Researcher: The site on this Xanthomonas two-component system regulatory protein mixes oily and aromatic side chains with charged ones and exposed backbone. How does a nanobody cover the greasy parts while satisfying the polar ones?

Target: MRAVLLGATGRDLDLTQVEFRLLRTLCAAPGRVYSREQLMDHVYVDHRIVTDRTVDSHIKNLRRKLAEVGGEEWVRSVYGVGYRFEYLATEA

Starting nanobody: EVQLVESGGGLVQAGGSLRLSCVASGITVGNHLLAWYRQPPGNERDWVATIVRGLTVEADSVKGRFTVSRDNAKNTLYLQMNSLEPEDTATYYCWDHSNNIWGQGTLVTVSS

Folding the sequences together gives this model.
């Protein structure tokens, strides 16, 4: 299967700019737990991205789209804290 | 034993290109989350790009210039670096998330 390419618009997975920036933030530091406030700080660094939806809503949509590459479970909720990226490798 | 060995670094003029390789043993690269990081002289190690299965993500500072890829038959991760700038000067490392294993690094120096 051809690799899924993510652009600024997220065309290969149809990601919005917010969803892409959330994914990029989480992937850059797998295992690190980000609060909702921290995630929003990374998303709004560029004033061109405007949203009135919550981080939780964006994460829900991101997970749904990641399912296309089997990655629905990669973005994990950490109850009372926020979100992290988690990937478990398989060798068999 | 899991090992990652980087190669392909060197001295290159600004505007030039290099391809870095990271040969893995003890893991199957296609099944792992792998990443490139770089450490500029006197600075902290910075994330460059991640590949996990069919997904690739690059840092803003290298977007459009660097491409991460892999060759499963050679069990090798690549970083294609184009339009190099002096700010790209760093030691480049590959990293395996699951085992928390780093390579020894390969130095890239970009001169004006």
């Amino acid at each position: 299967m051809r690799a899924v390419l993510l652009g600024a618009t997220g065309r290969d997975l149809d990601l919005t700019q917010v969803e892409f920036r959330l994914l990029r933030t989480l992937c850059a530091a797998p295992g690190r737990v980000y609060s909702r406030e921290q995630l929003m700080d990374h998303v709004y660094v560029d004033h061109r991205i405007v949203t009135d939806r919550t981080v939780d809503s964006h994460i829900k949509n991101l997970r749904r789209k990641l399912a296309e590459v089997g990655g629905e479970e990669w973005v994990r909720s950490v109850y009372g804290v926020g979100y992290r990226f988690e990937y478990l490798a398989t060798e068999a | 034993e899991v090992q990652l060995v980087e190669s392909g670094g060197g001295l290159v003029q600004a505007g030039g290109s290099l391809r870095l390789s990271c040969v893995a043993s003890g893991i199957t690269v296609g099944n792992h989350l792998l990443a490139w990081y770089r450490q500029p002289p006197g600075n902290e190690r910075d994330w460059v790009a991640t590949i996990v299965r069919g997904l690739t993500v690059e840092a803003d500072s290298v977007k459009g210039r660097f491409t991460v890829s892999r060759d499963n038959a050679k069990n090798t991760l690549y970083l294609q670096m184009n339009s190099l700038e002096p700010e790209d000067t760093a030691t480049y490392y590959c990293w395996d998330h699951s085992n928390n294993i780093w390579g020894q690094g390969t130095l890239v120096t970009v001169s004006s």

Modeller: All structures and binding changes here come from computation, not laboratory measurement. Numbering is sequential along each chain, without an antibody scheme. Each variant mutates the template, the best nanobody so far.

Researcher: Take N31Q/H32L/L55Y. In CDR1, N31 hydrogen-bonds to target Y87 and T90, and H32 to target E91. In CDR2, L55 rests on target L6, L23 and W74. Is the variant a weaker or stronger partner?

Modeller: Far weaker, the prediction says, with no reliable pose. Lost hydrogen bonds or crowding by tyrosine could be responsible.

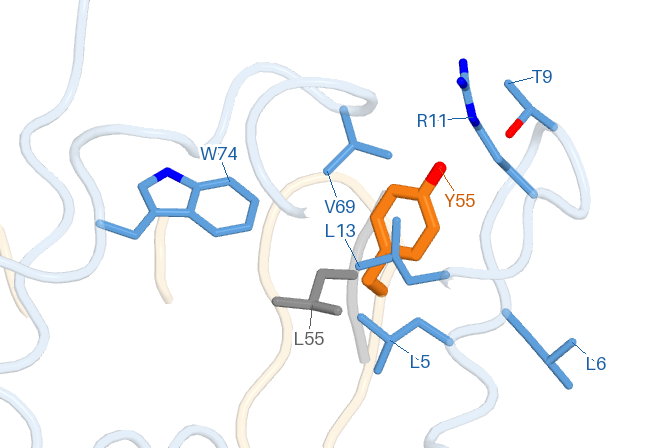
L55Y near target L6, L13 and W74, with the old side chain gray, the new orange and target residues blue. Dashes in these pictures mark polar contacts in a single prediction; only those that persist from model to model count as bonds in the text.

Researcher: H97, in CDR3, lies against target P30. Would H97V lose grip?

Modeller: Yes, its predicted grip loosens. Valine still meets that proline, and binder T50 gains contact with target C27, but binder N31 loses its bond to target T90. A small branched side chain may cover proline less well than a ring.

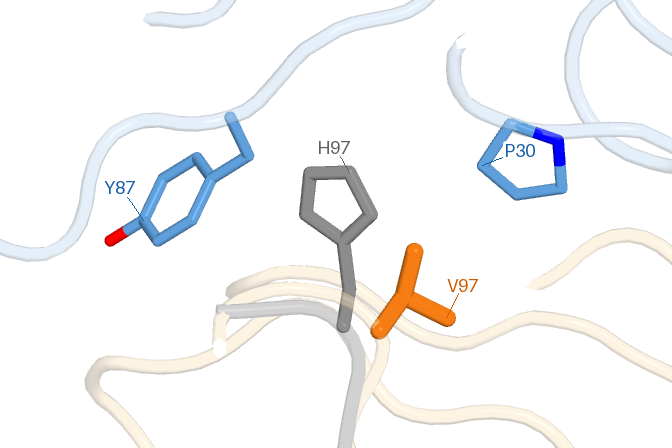
H97V beside target P30 and Y87.

Researcher: In T50F/V52I/S98D, V52 sits against target W74 and Y87, while T50 grazes target C27 and S98 target Y87 and A89. Stronger or weaker than the template?

Modeller: Much weaker as modelled, without a dependable pose. Added CDR2 bulk or the new charge might be the cause.

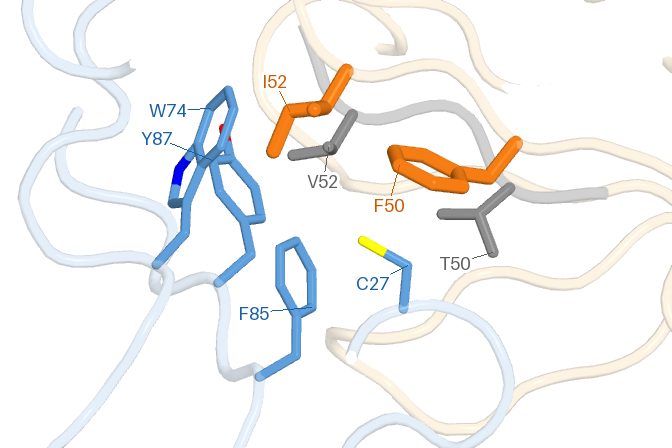
V52I and T50F among target C27, W74, F85 and Y87.

Researcher: Does V52Y alone, replacing the valine against target W74 and Y87, make a weaker or stronger partner?

Modeller: Far weaker, it appears: no convincing complex is predicted. Those rings probably leave too little room for another.

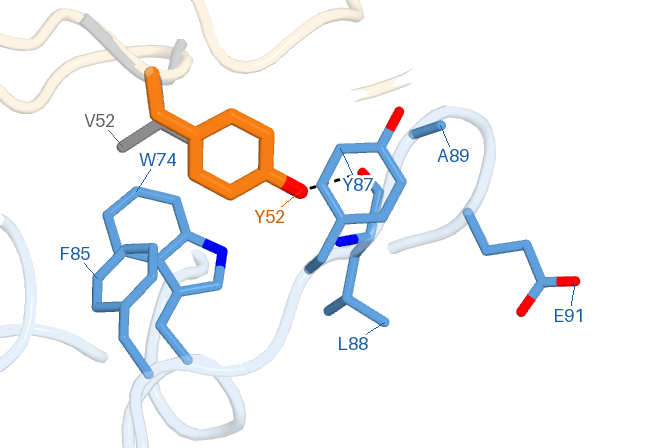
V52Y near target W74, F85 and Y87.

Researcher: Next is L33Q/G54K/H97Y. L33, in CDR1, touches target F85 and Y87, G54 has no steady partner, and H97 meets target P30. Would it lose grip?

Modeller: No, its predicted grip tightens, and it becomes the template. The pose shifts. Q33 keeps both aromatic contacts, K54 reaches target V69, and Y97 spans target P30 and G31. Binder L55 trades target L6 for L66. Broader coverage may explain the gain, though no single mutation can be credited.

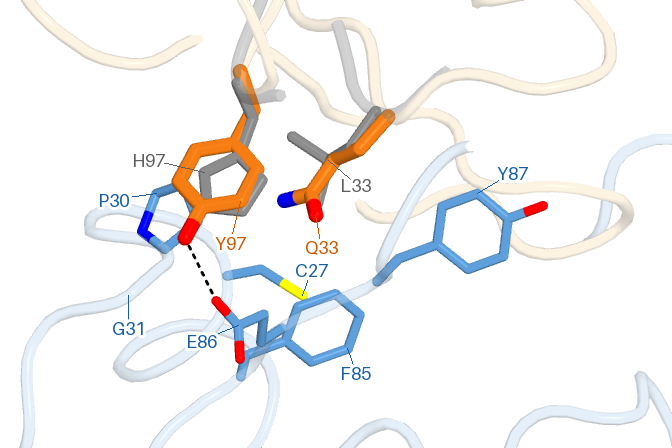
L33Q and H97Y with target P30, G31, F85 and Y87.

Researcher: For Q33V/R53E/V57L, Q33 contacts target F85 and Y87, R53 lies on target W74 and Y87 and hydrogen-bonds to the latter, and V57 meets target L23. Stronger or weaker?

Modeller: Much weaker by prediction, with no settled pose. Aromatic faces generally favor cations, so the charge reversal is one suspect.

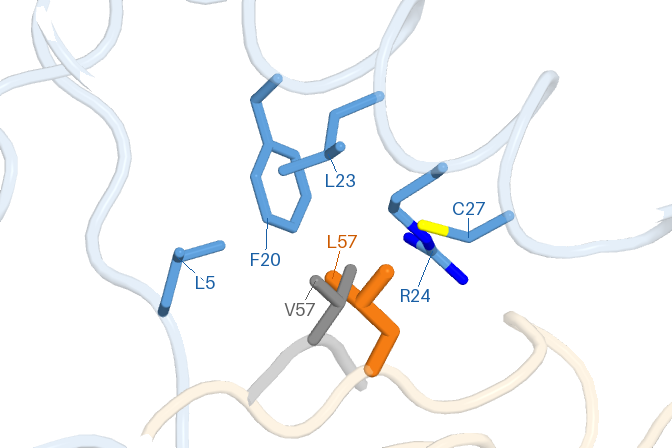
V57L near target L23, R24 and C27.

Researcher: V52 now touches target W74, F85 and Y87. Is V52I a weaker or stronger partner?

Modeller: Weaker, the prediction suggests. Isoleucine meets the same three rings, so the contacts don't explain it. Together with the tyrosine result, it implies a space sized for valine.

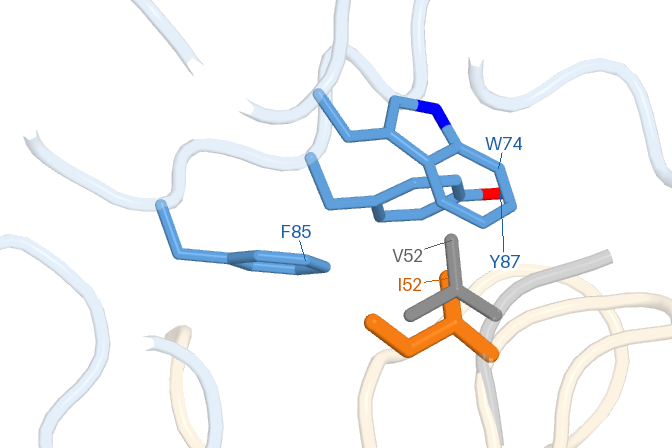
V52I against target W74, F85 and Y87.

Researcher: Consider R53M/L55Y/T56I. R53 leans on target W74 and Y87, L55 on target L66, W74 and F85, and T56 brushes target L5, L6 and A8. Would it lose grip?

Modeller: Yes, its predicted grip loosens sharply, leaving no trustworthy pose. L55Y again accompanies a large loss, but removing the positive charge could matter too.

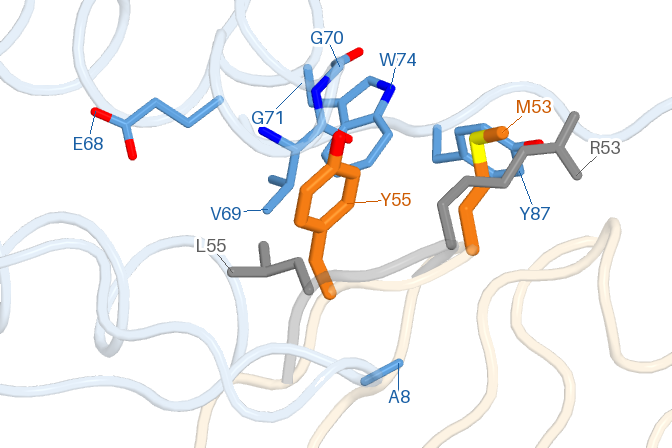
L55Y and R53M overlaid on the template's pose, near target V69, W74 and Y87.

Researcher: R53K replaces the arginine that covers target W74 and Y87 and bonds to Y87. Stronger or weaker?

Modeller: Neither, it is predicted about on par, so the template stays. Lysine keeps both ring contacts without the hydrogen bond, while binder Q33 gains one to target Y87's backbone. A long cationic chain may be sufficient.

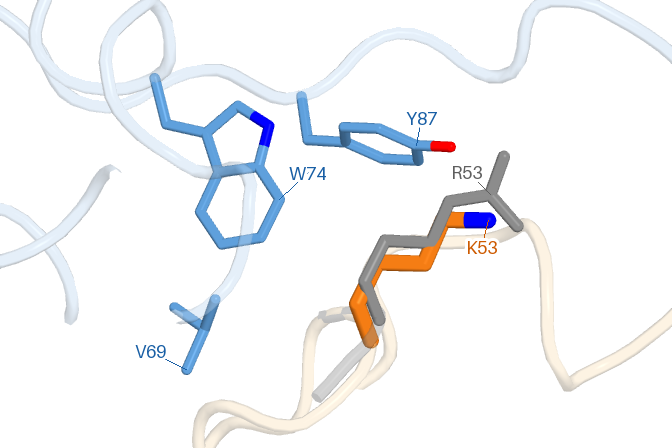
R53K beside target V69, W74 and Y87.

Researcher: In T50V/I51P/R53F, T50 and I51 just reach target C27 and A8 respectively, and R53 lies along target W74 and Y87. Weaker or stronger partner?

Modeller: Far weaker, it appears, with no reliable pose predicted. Proline could distort the strand entering CDR2, and phenylalanine removes the cation.

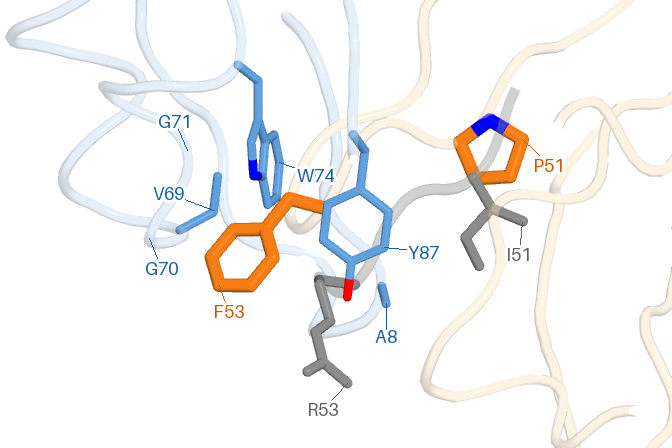
R53F and I51P overlaid on the template's pose, near target A8, W74 and Y87.

Researcher: N31Y/T50F/T56N alters light contacts: N31 with target Y87, A89 and T90, T50 with target C27, and T56 with target L5, L6 and A8. Would it lose grip?

Modeller: Yes, its modelled grip loosens greatly, and the pose is uncertain. Light contact needn't mean spare room, and either new ring might crowd the interface.

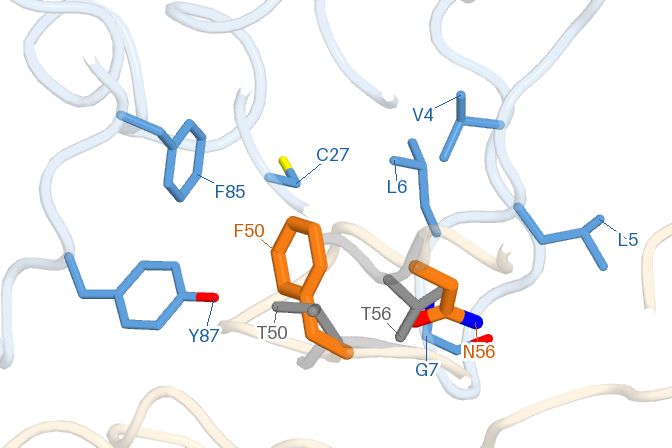
T56N and T50F near target L6, C27 and F85.

Researcher: With I27V/T56N/Y97R, I27 skims target A92, T56 skims target L5, L6 and A8, and Y97 covers target P30 and G31. Stronger or weaker?

Modeller: Neither, about level in prediction, and it isn't kept. V27 has no steady contact, N56 stays peripheral, and R97 retains only target P30. T56N seems tolerable, pointing suspicion at the previous variant's rings.

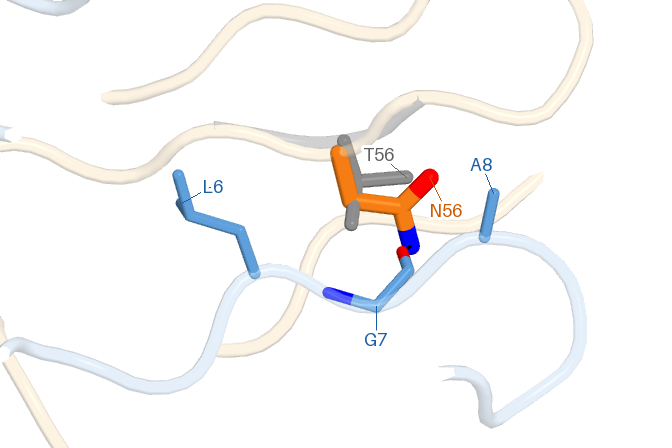
T56N beside target L6, G7 and A8.

Researcher: In Q33L/V52D/S98F, Q33 meets target F85 and Y87, V52 those plus W74, and S98 grazes target Y87 and A89. Weaker or stronger partner?

Modeller: Far weaker, by prediction, with no credible pose. Burying aspartate among aromatic rings is probably costly, although it isn't isolated here.

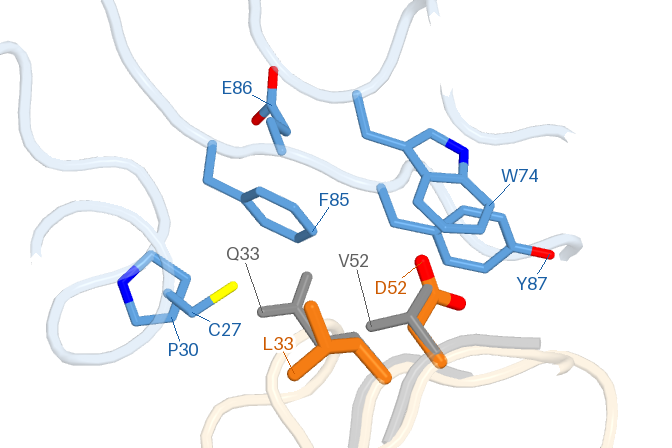
V52D and Q33L overlaid on the template's pose, among target W74, F85 and Y87.

Researcher: For I51Q/R53K/S98A, I51 brushes target A8, R53 rests on target W74 and Y87, and S98 brushes target Y87 and A89. Would it lose grip?

Modeller: No, its predicted grip tightens, making it the new template. Q51 has no steady contact, K53 keeps both rings, and A98 grazes target L88. Binder Y97 also reaches that leucine, and binder Q33 bonds to target Y87's backbone. R53K alone was neutral, so the other mutations or the combination presumably help.

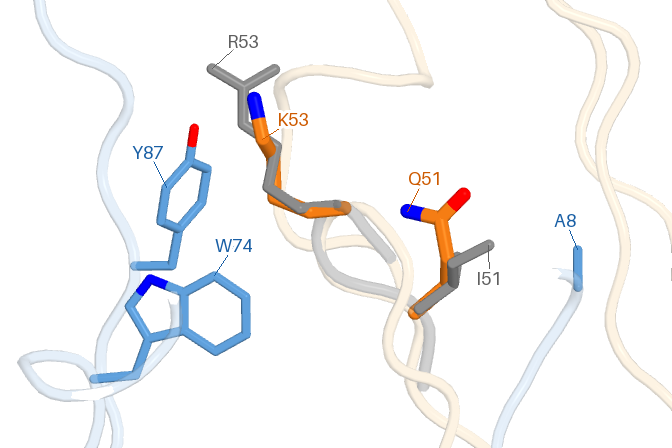
R53K and I51Q with target A8, W74 and Y87.

Researcher: Now V57F/A59R/Y97I. V57 touches target L23, R24 and C27, and A59 nothing steadily. Y97 covers target P30, G31, E86 and L88, hydrogen-bonding to E86. Stronger or weaker?

Modeller: Much weaker as computed, without a dependable pose. Isoleucine cannot make tyrosine's hydrogen bond, and phenylalanine may crowd the target helix.

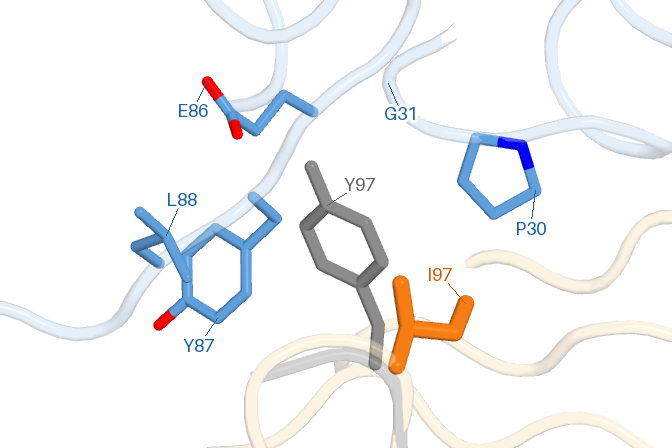
Y97I overlaid on the template's pose, near target P30, E86 and L88.

Researcher: Q33 lies against target F85 and Y87 and bonds to Y87's backbone. Is Q33L a weaker or stronger partner?

Modeller: Stronger, the prediction indicates, and it is kept. The restored leucine touches both rings plus target P30. Binder T50 also bonds to target C27's backbone. Nonpolar packing seems to outweigh glutamine's hydrogen bond, suggesting that L33Q was a passenger in the earlier gain.

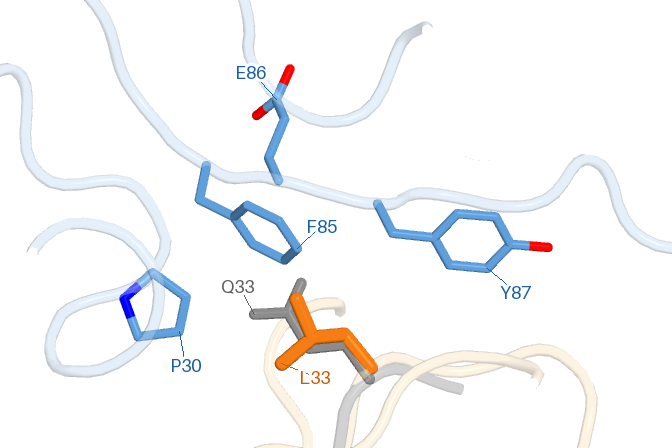
Q33L against target P30, F85 and Y87.

Researcher: Which design comes out best?

Modeller: That last one, predicted to bind far better than the start, with a confident interface. It carries I51Q/R53K/G54K/H97Y/S98A.

Final nanobody: EVQLVESGGGLVQAGGSLRLSCVASGITVGNHLLAWYRQPPGNERDWVATQVKKLTVEADSVKGRFTVSRDNAKNTLYLQMNSLEPEDTATYYCWDYANNIWGQGTLVTVSS

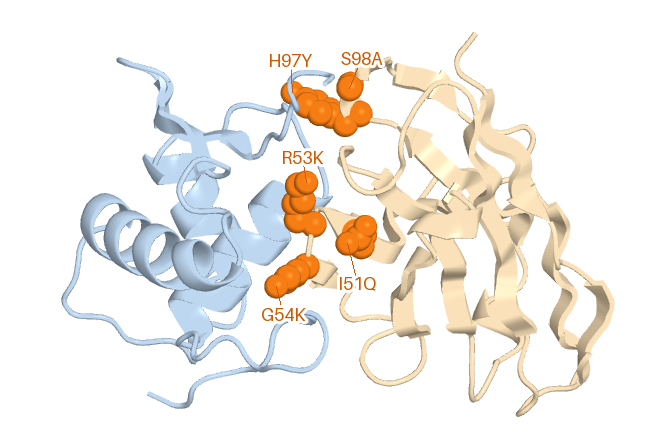
The final complex, with the target pale blue, the binder pale orange and side chains differing from the start as orange spheres.

Researcher: So what does this target want from a binder?

Modeller: The predictions favor compact nonpolar side chains around target W74, F85 and Y87: binder L33, V52 and L55. Beside them, they favor a long cation at binder 53, with K54 against target V69. Tyrosine at binder 97 covers the target's P30 loop and bonds to its E86.

At the target helix, binder Y37 and T50 bond to the backbone of A28 and C27 respectively, W47 and V57 supply packing, and D60 forms a salt bridge with target R24.

The predictions argue against enlarging binder V52 or putting valine at 97. Rings at binder 50, 55 or 57, and losing the cation at 53, also look risky, though that evidence comes only from combined mutations.